# Side-chain replacements in a minibinder against an archaeal DUF192 protein

The target was a DUF192 domain-containing protein from a Candidatus Diapherotrites archaeon.

Target sequence: MPRLIQRIGEQFHLRQVKHARTFGQRFMGLMGVSPGSYDYALVFHLHTPGKINASIHMLFMRFPIDVLFLDARQQVVDAVESLPPWTLNYTPKKDAAYIVELPAGTIAKHHITLHTPIRWT

Starting binder sequence: QSELEELIKDGEERKKKRKKLREKVKKSSKKARKKFEKRYKAFLKVVNFYLDQFKEFLKELKELNQ

All structures and all effects of sequence changes described here were computed predictions rather than measurements.

## 1. R14Q + R22K

In the binder's first helix, R14 lay against target W86, while R22 had no stable contact with the target. Replacing both left predicted affinity about the same, and the starting design remained the parent. Q14 still met W86, binder R18 gained a hydrogen bond to the W86 backbone, and binder V47 reached target L59. Contact with the tryptophan apparently did not require a charge at position 14.

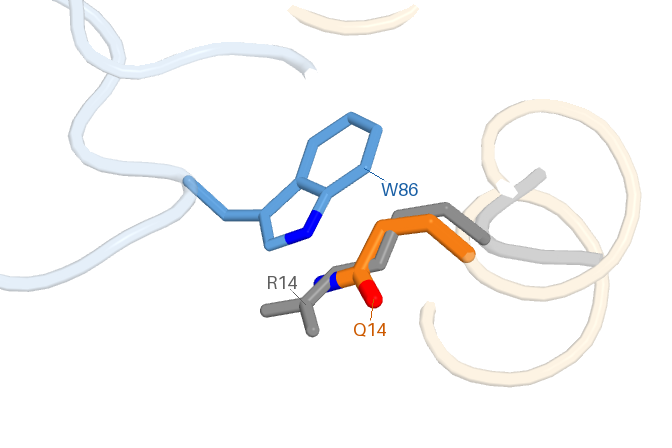
R14Q beside target W86, with the old side chain in gray, the new one in orange and target residues in blue. Here and below, any dashes link polar atoms that lie close in one sampled model; some don't hold up in repeat predictions, and the text doesn't count them.

## 2. D10L + V47L + F54Y

Binder D10, in the first helix, formed a salt bridge with target R62. In the second helix, V47 only grazed target L59, F60 and W86, and F54 packed against target M28, M31 and F60. Predicted affinity fell sharply, and the parent was kept. No reliable bound arrangement emerged, so the lost charge, the larger leucine and the added hydroxyl were all possible causes.

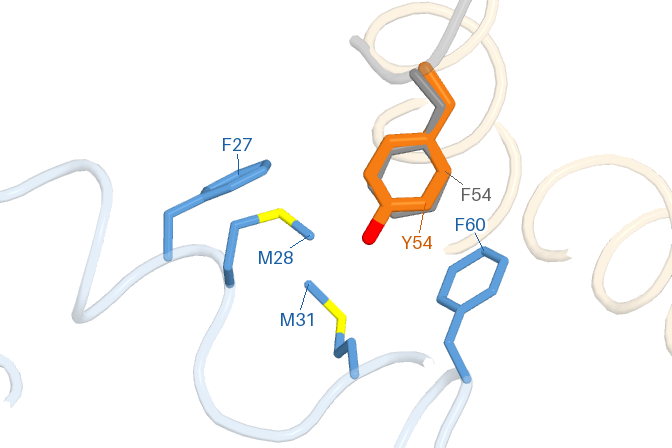
F54Y with target F27, M28, M31 and F60.

## 3. F54L

This step changed only binder F54, the ring resting on target M28, M31 and F60. The variant was predicted to bind worse and was discarded. L54 retained F60 but lost both methionines, although binder F43 gained contact with target L88. Leucine is hydrophobic too, so the likely shortfall was the reach and broad face of the aromatic ring.

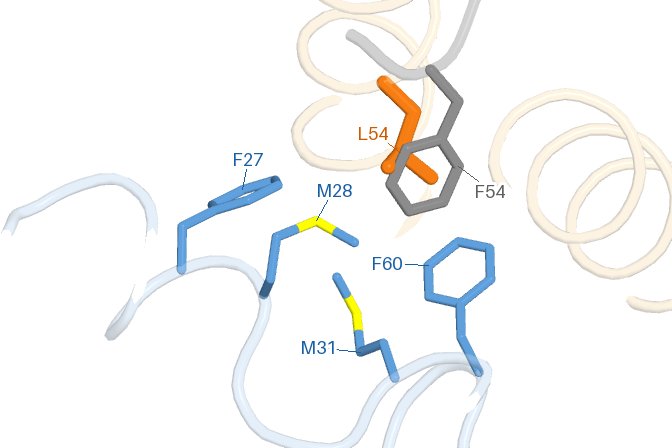
F54L with target F27, M28, M31 and F60.

## 4. S2K + E6G

Near the binder's N-terminus, S2 made no lasting target contact and E6 formed a salt bridge with target R62. The double replacement came out level in the prediction and was not adopted. K2 stayed clear of the target, and G6 hardly reached R62. The E6 bridge thus seemed dispensable, perhaps because binder D10 also paired with that arginine.

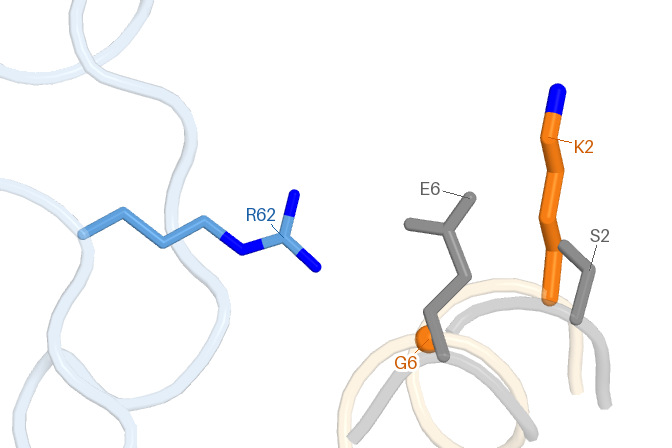
S2K + E6G with target R62.

## 5. A42L

A42, in the binder's second helix, just brushed target L88. With leucine there, predicted affinity was essentially unchanged, and the parent stood. The longer side chain did pack against L88, but this extra hydrophobic contact seemed to add little by itself.

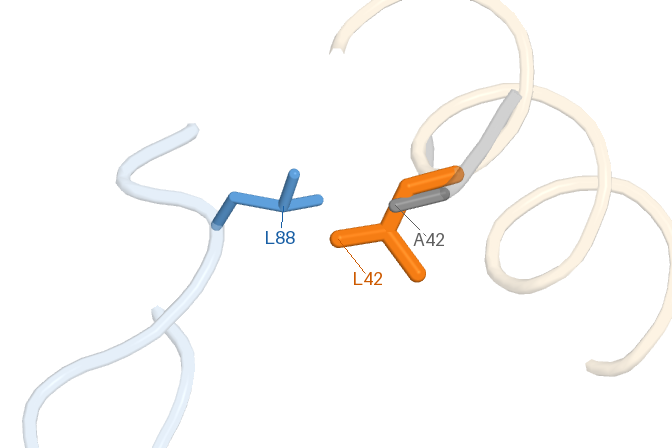
A42L with target L88.

## 6. F43L + L51V + F54Y

Along the binder's second helix, F43 rested on target W86, L51 on target F60, and F54 on target M28, M31 and F60. The variant came out far behind in the prediction and was dropped. It could not be placed on the target with confidence. Shrinking two hydrophobic side chains may have loosened the packing, but their effect could not be separated from that of the tyrosine.

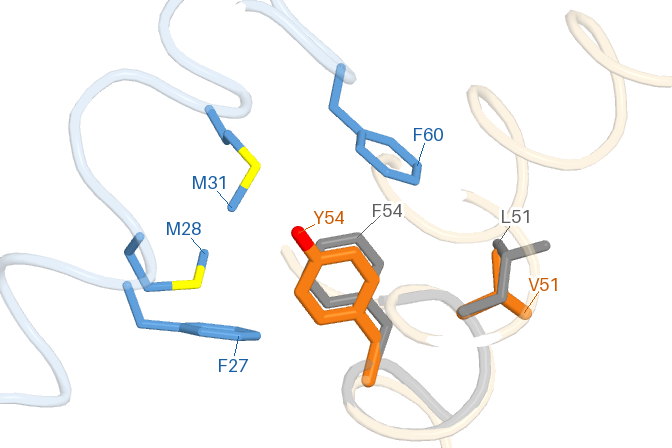
L51V + F54Y with target F27, M28, M31 and F60.

## 7. V47Q

Binder V47 made only glancing contact with target L59, F60 and W86. Glutamine in its place was expected to reduce affinity greatly, so the parent was retained. The prediction gave no dependable binding geometry. A longer, polar side chain was probably hard to accommodate among these hydrophobic residues, where its amide would lack hydrogen-bond partners. Even a lightly touching position could therefore be tightly constrained.

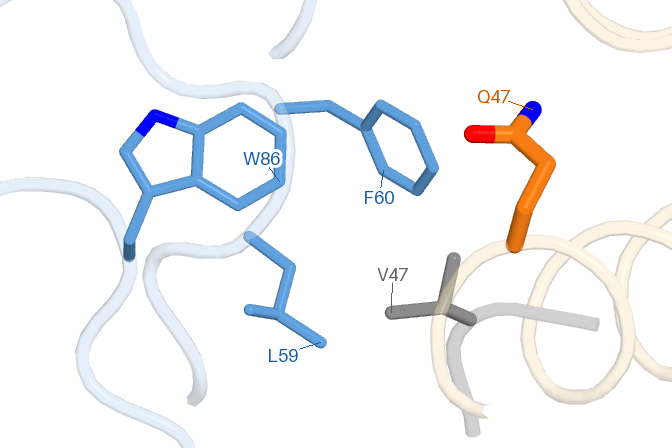
V47Q with target L59, F60 and W86.

## 8. R18E + A42L + Q53I

Binder R18, in the first helix, lay at the fringe of target W86. In the second helix, A42 brushed target L88 and Q53 leaned on target F27. Predicted affinity increased, and this variant became the parent. E18 had no persistent target contact, L42 packed against L88, and I53 against F27. Isoleucine plausibly suited the phenyl ring better than a polar glutamine had. However, A42L alone had been neutral and the other two were never isolated, so the gain belonged to the combination.

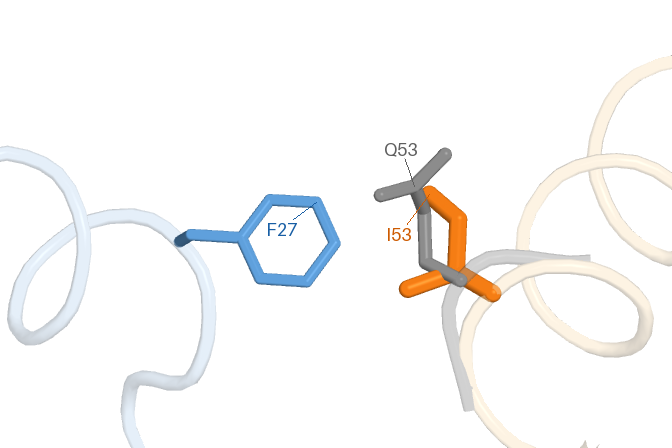
Q53I with target F27.

## 9. F57A + L61A

Binder F57 and L61 lay toward the end of the second helix, neither in regular contact with the target. The double alanine variant was predicted to bind better, and both replacements were carried forward. The alanines did not engage the target either, so the contacts did not explain the gain. An indirect effect on the binder's helices was possible.

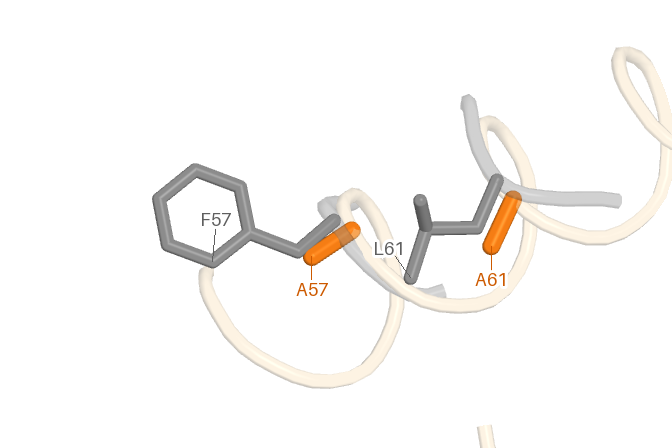
F57A + L61A, with no target residue close enough to be drawn.

## 10. L7N + D10E + V46I

In the binder's first helix, L7 packed against target M31, G32 and F60, and D10 paired with target R62. V46, in the second, touched target L59. Predicted affinity decreased steeply, and the parent was kept. N7 held only F60, while I46 still met L59. E10 preserved its salt bridge, but binder E6 lost its own to R62. A polar asparagine in a hydrophobic site was a plausible cause, though the longer glutamate and the isoleucine may have contributed.

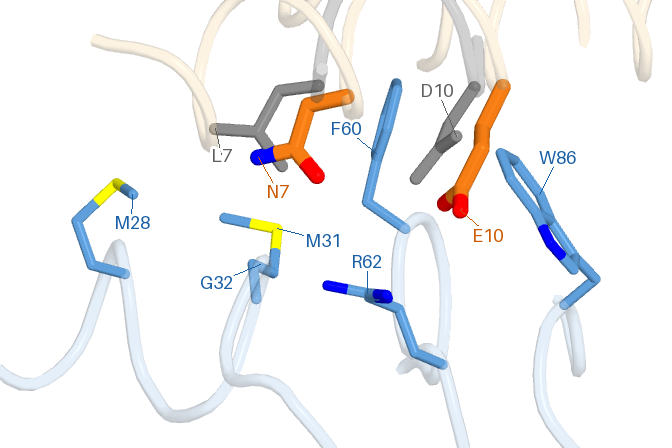
L7N + D10E with target M31, G32, F60, R62 and nearby residues.

## 11. F49Y + F54Y

In the binder's second helix, F49 lay against target F27, and F54 against target M28 and F60. Adding a hydroxyl to each ring was expected to reduce affinity severely, and neither replacement was retained. Both tyrosines kept the same partners, so no lost contact accounted for the result. Burying a hydroxyl against nonpolar surface may have been costly. Every variant containing F54Y had fallen far behind, which cast suspicion on it, although it was never tested alone.

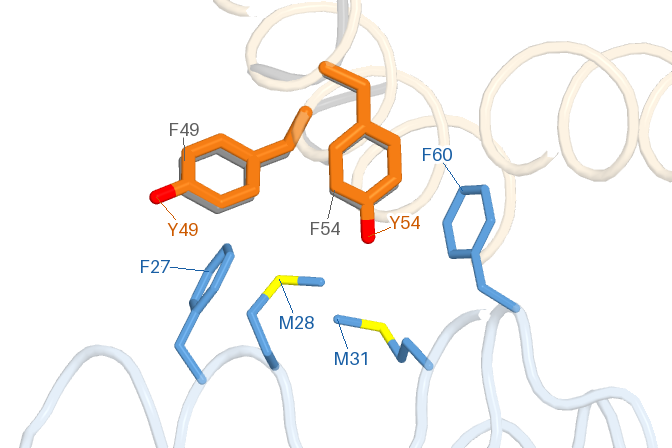
F49Y + F54Y with target F27, M28, M31 and F60.

## 12. D10I + V47F

Binder D10 supplied a salt bridge to target R62, and V47 sat just within reach of target L59, F60 and W86. This pair came out behind in the prediction and was set aside. I10 packed against F60 and R62, and F47 against F60 and W86. Binder F54 regained target M31, but binder L51 lost F60. The new packing may not have repaid the missing salt bridge, or the bulky ring may have crowded its neighbors.

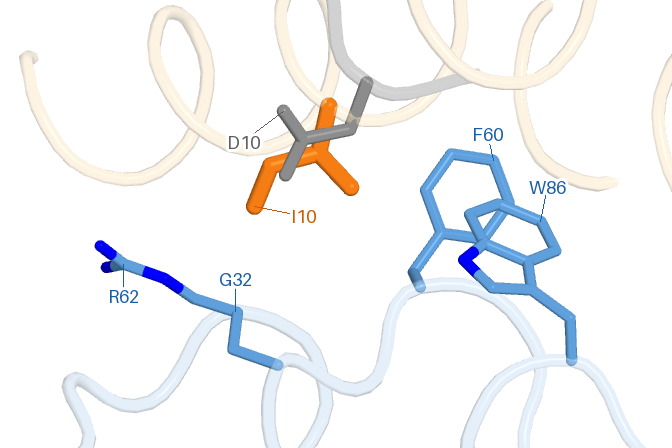
D10I with target G32, F60, R62 and W86.

## 13. E63A

E63, near the binder's C-terminus, had no sustained contact with the target. Alanine made no appreciable difference to predicted affinity, and the parent was unchanged. A63 also stayed off the target, as suited a position outside the interface, although binder Y50 picked up contact with target L59.

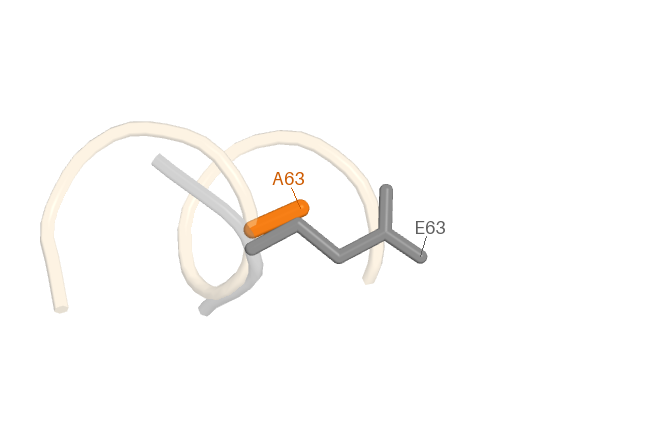
E63A, with no target residue near enough to be shown.

## 14. V46M

Binder V46, in the second helix, packed against target L59. Predicted affinity rose with methionine, and the variant became the new parent. M46 kept L59 and extended to target H57 and L88. Binder V47 now packed against target F60, and binder Y50 against L59. The long, flexible side chain probably filled space that the short, branched valine could not reach. As a lone replacement, V46M could be credited with the gain.

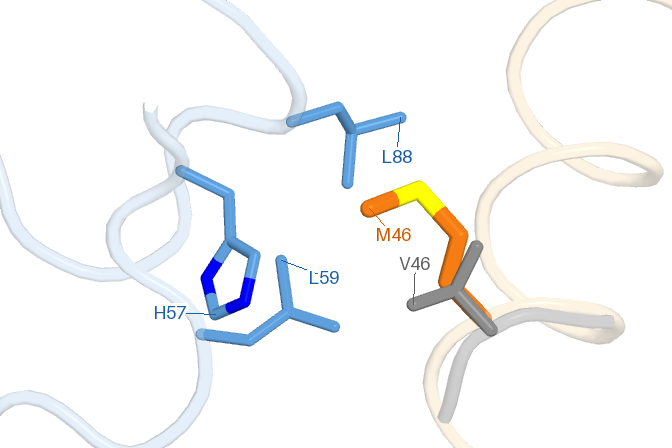
V46M with target H57, L59 and L88.

## 15. R14N + F54M

Binder R14 lay against target W86, and F54 against target M28 and F60. The variant was predicted to bind worse than the parent and was not taken forward. N14 still touched W86, whereas M54 kept only F60. Binder L7 also lost target M31, while binder F49 gained target F27. The loss of M28 echoed F54L and again suggested a need for the phenyl ring, though R14N could have shared the blame.

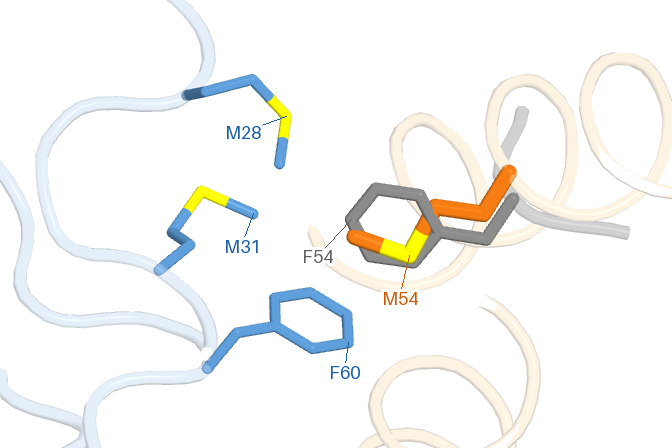
F54M with target M28, M31 and F60.

## 16. E63A

Binder E63, still without a stable target contact, was replaced again, now in the parent carrying M46. Predicted affinity held roughly steady, and the glutamate was kept. A63 made no lasting contact, while binder F49 gained target F27 and binder L7 lost target M31. The position again appeared to matter little.

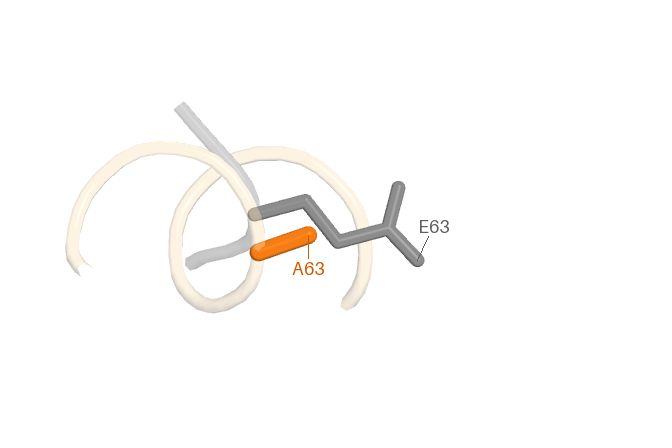
E63A in the M46 parent, with no target residue close enough to be drawn.

## The final design and the target's preferences

The best design overall came from step 14 and carried R18E + A42L + V46M + Q53I + F57A + L61A. It was predicted to bind far better than the starting design, with a confidently modeled interface.

Final binder sequence: QSELEELIKDGEERKKKEKKLREKVKKSSKKARKKFEKRYKLFLKMVNFYLDIFKEALKEAKELNQ

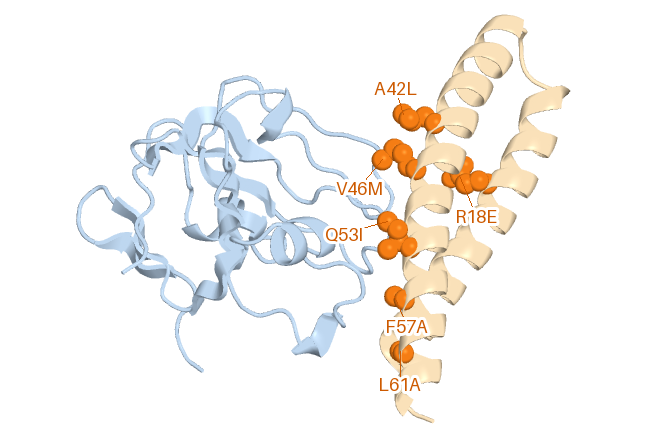
The final complex, with the target in pale blue, the binder in pale orange and side chains that differ from the start as orange spheres.

The predictions favored a largely hydrophobic second helix covering the target's helical F27 and M28 and its loop residues M31, H57, L59, F60, W86 and L88. Binder Y50, never varied, lay at the center, contacting F27, M31, L59 and F60 and hydrogen-bonding to H57. Around it, the preferred binder residues were phenylalanine at 54 against M28 and F60, a long, flexible methionine at 46, and a small, nonpolar valine at 47. Binder F43, L51, L42 and I53 completed this face, although none was shown to help individually.

On the binder's first helix, the predictions favored keeping hydrophobic L7 against target M31 and F60, and acidic D10 against target R62, though both were only changed in combinations. Binder positions 6, 14 and 63 appeared more tolerant, and alanines at 57 and 61 were favored as a pair.

The clearest replacements to avoid were glutamine at binder position 47 and leucine at 54. Grouped replacements also argued against tyrosine or methionine at 54, bulkier residues at 47, a polar residue at 7 and loss of the charge at 10.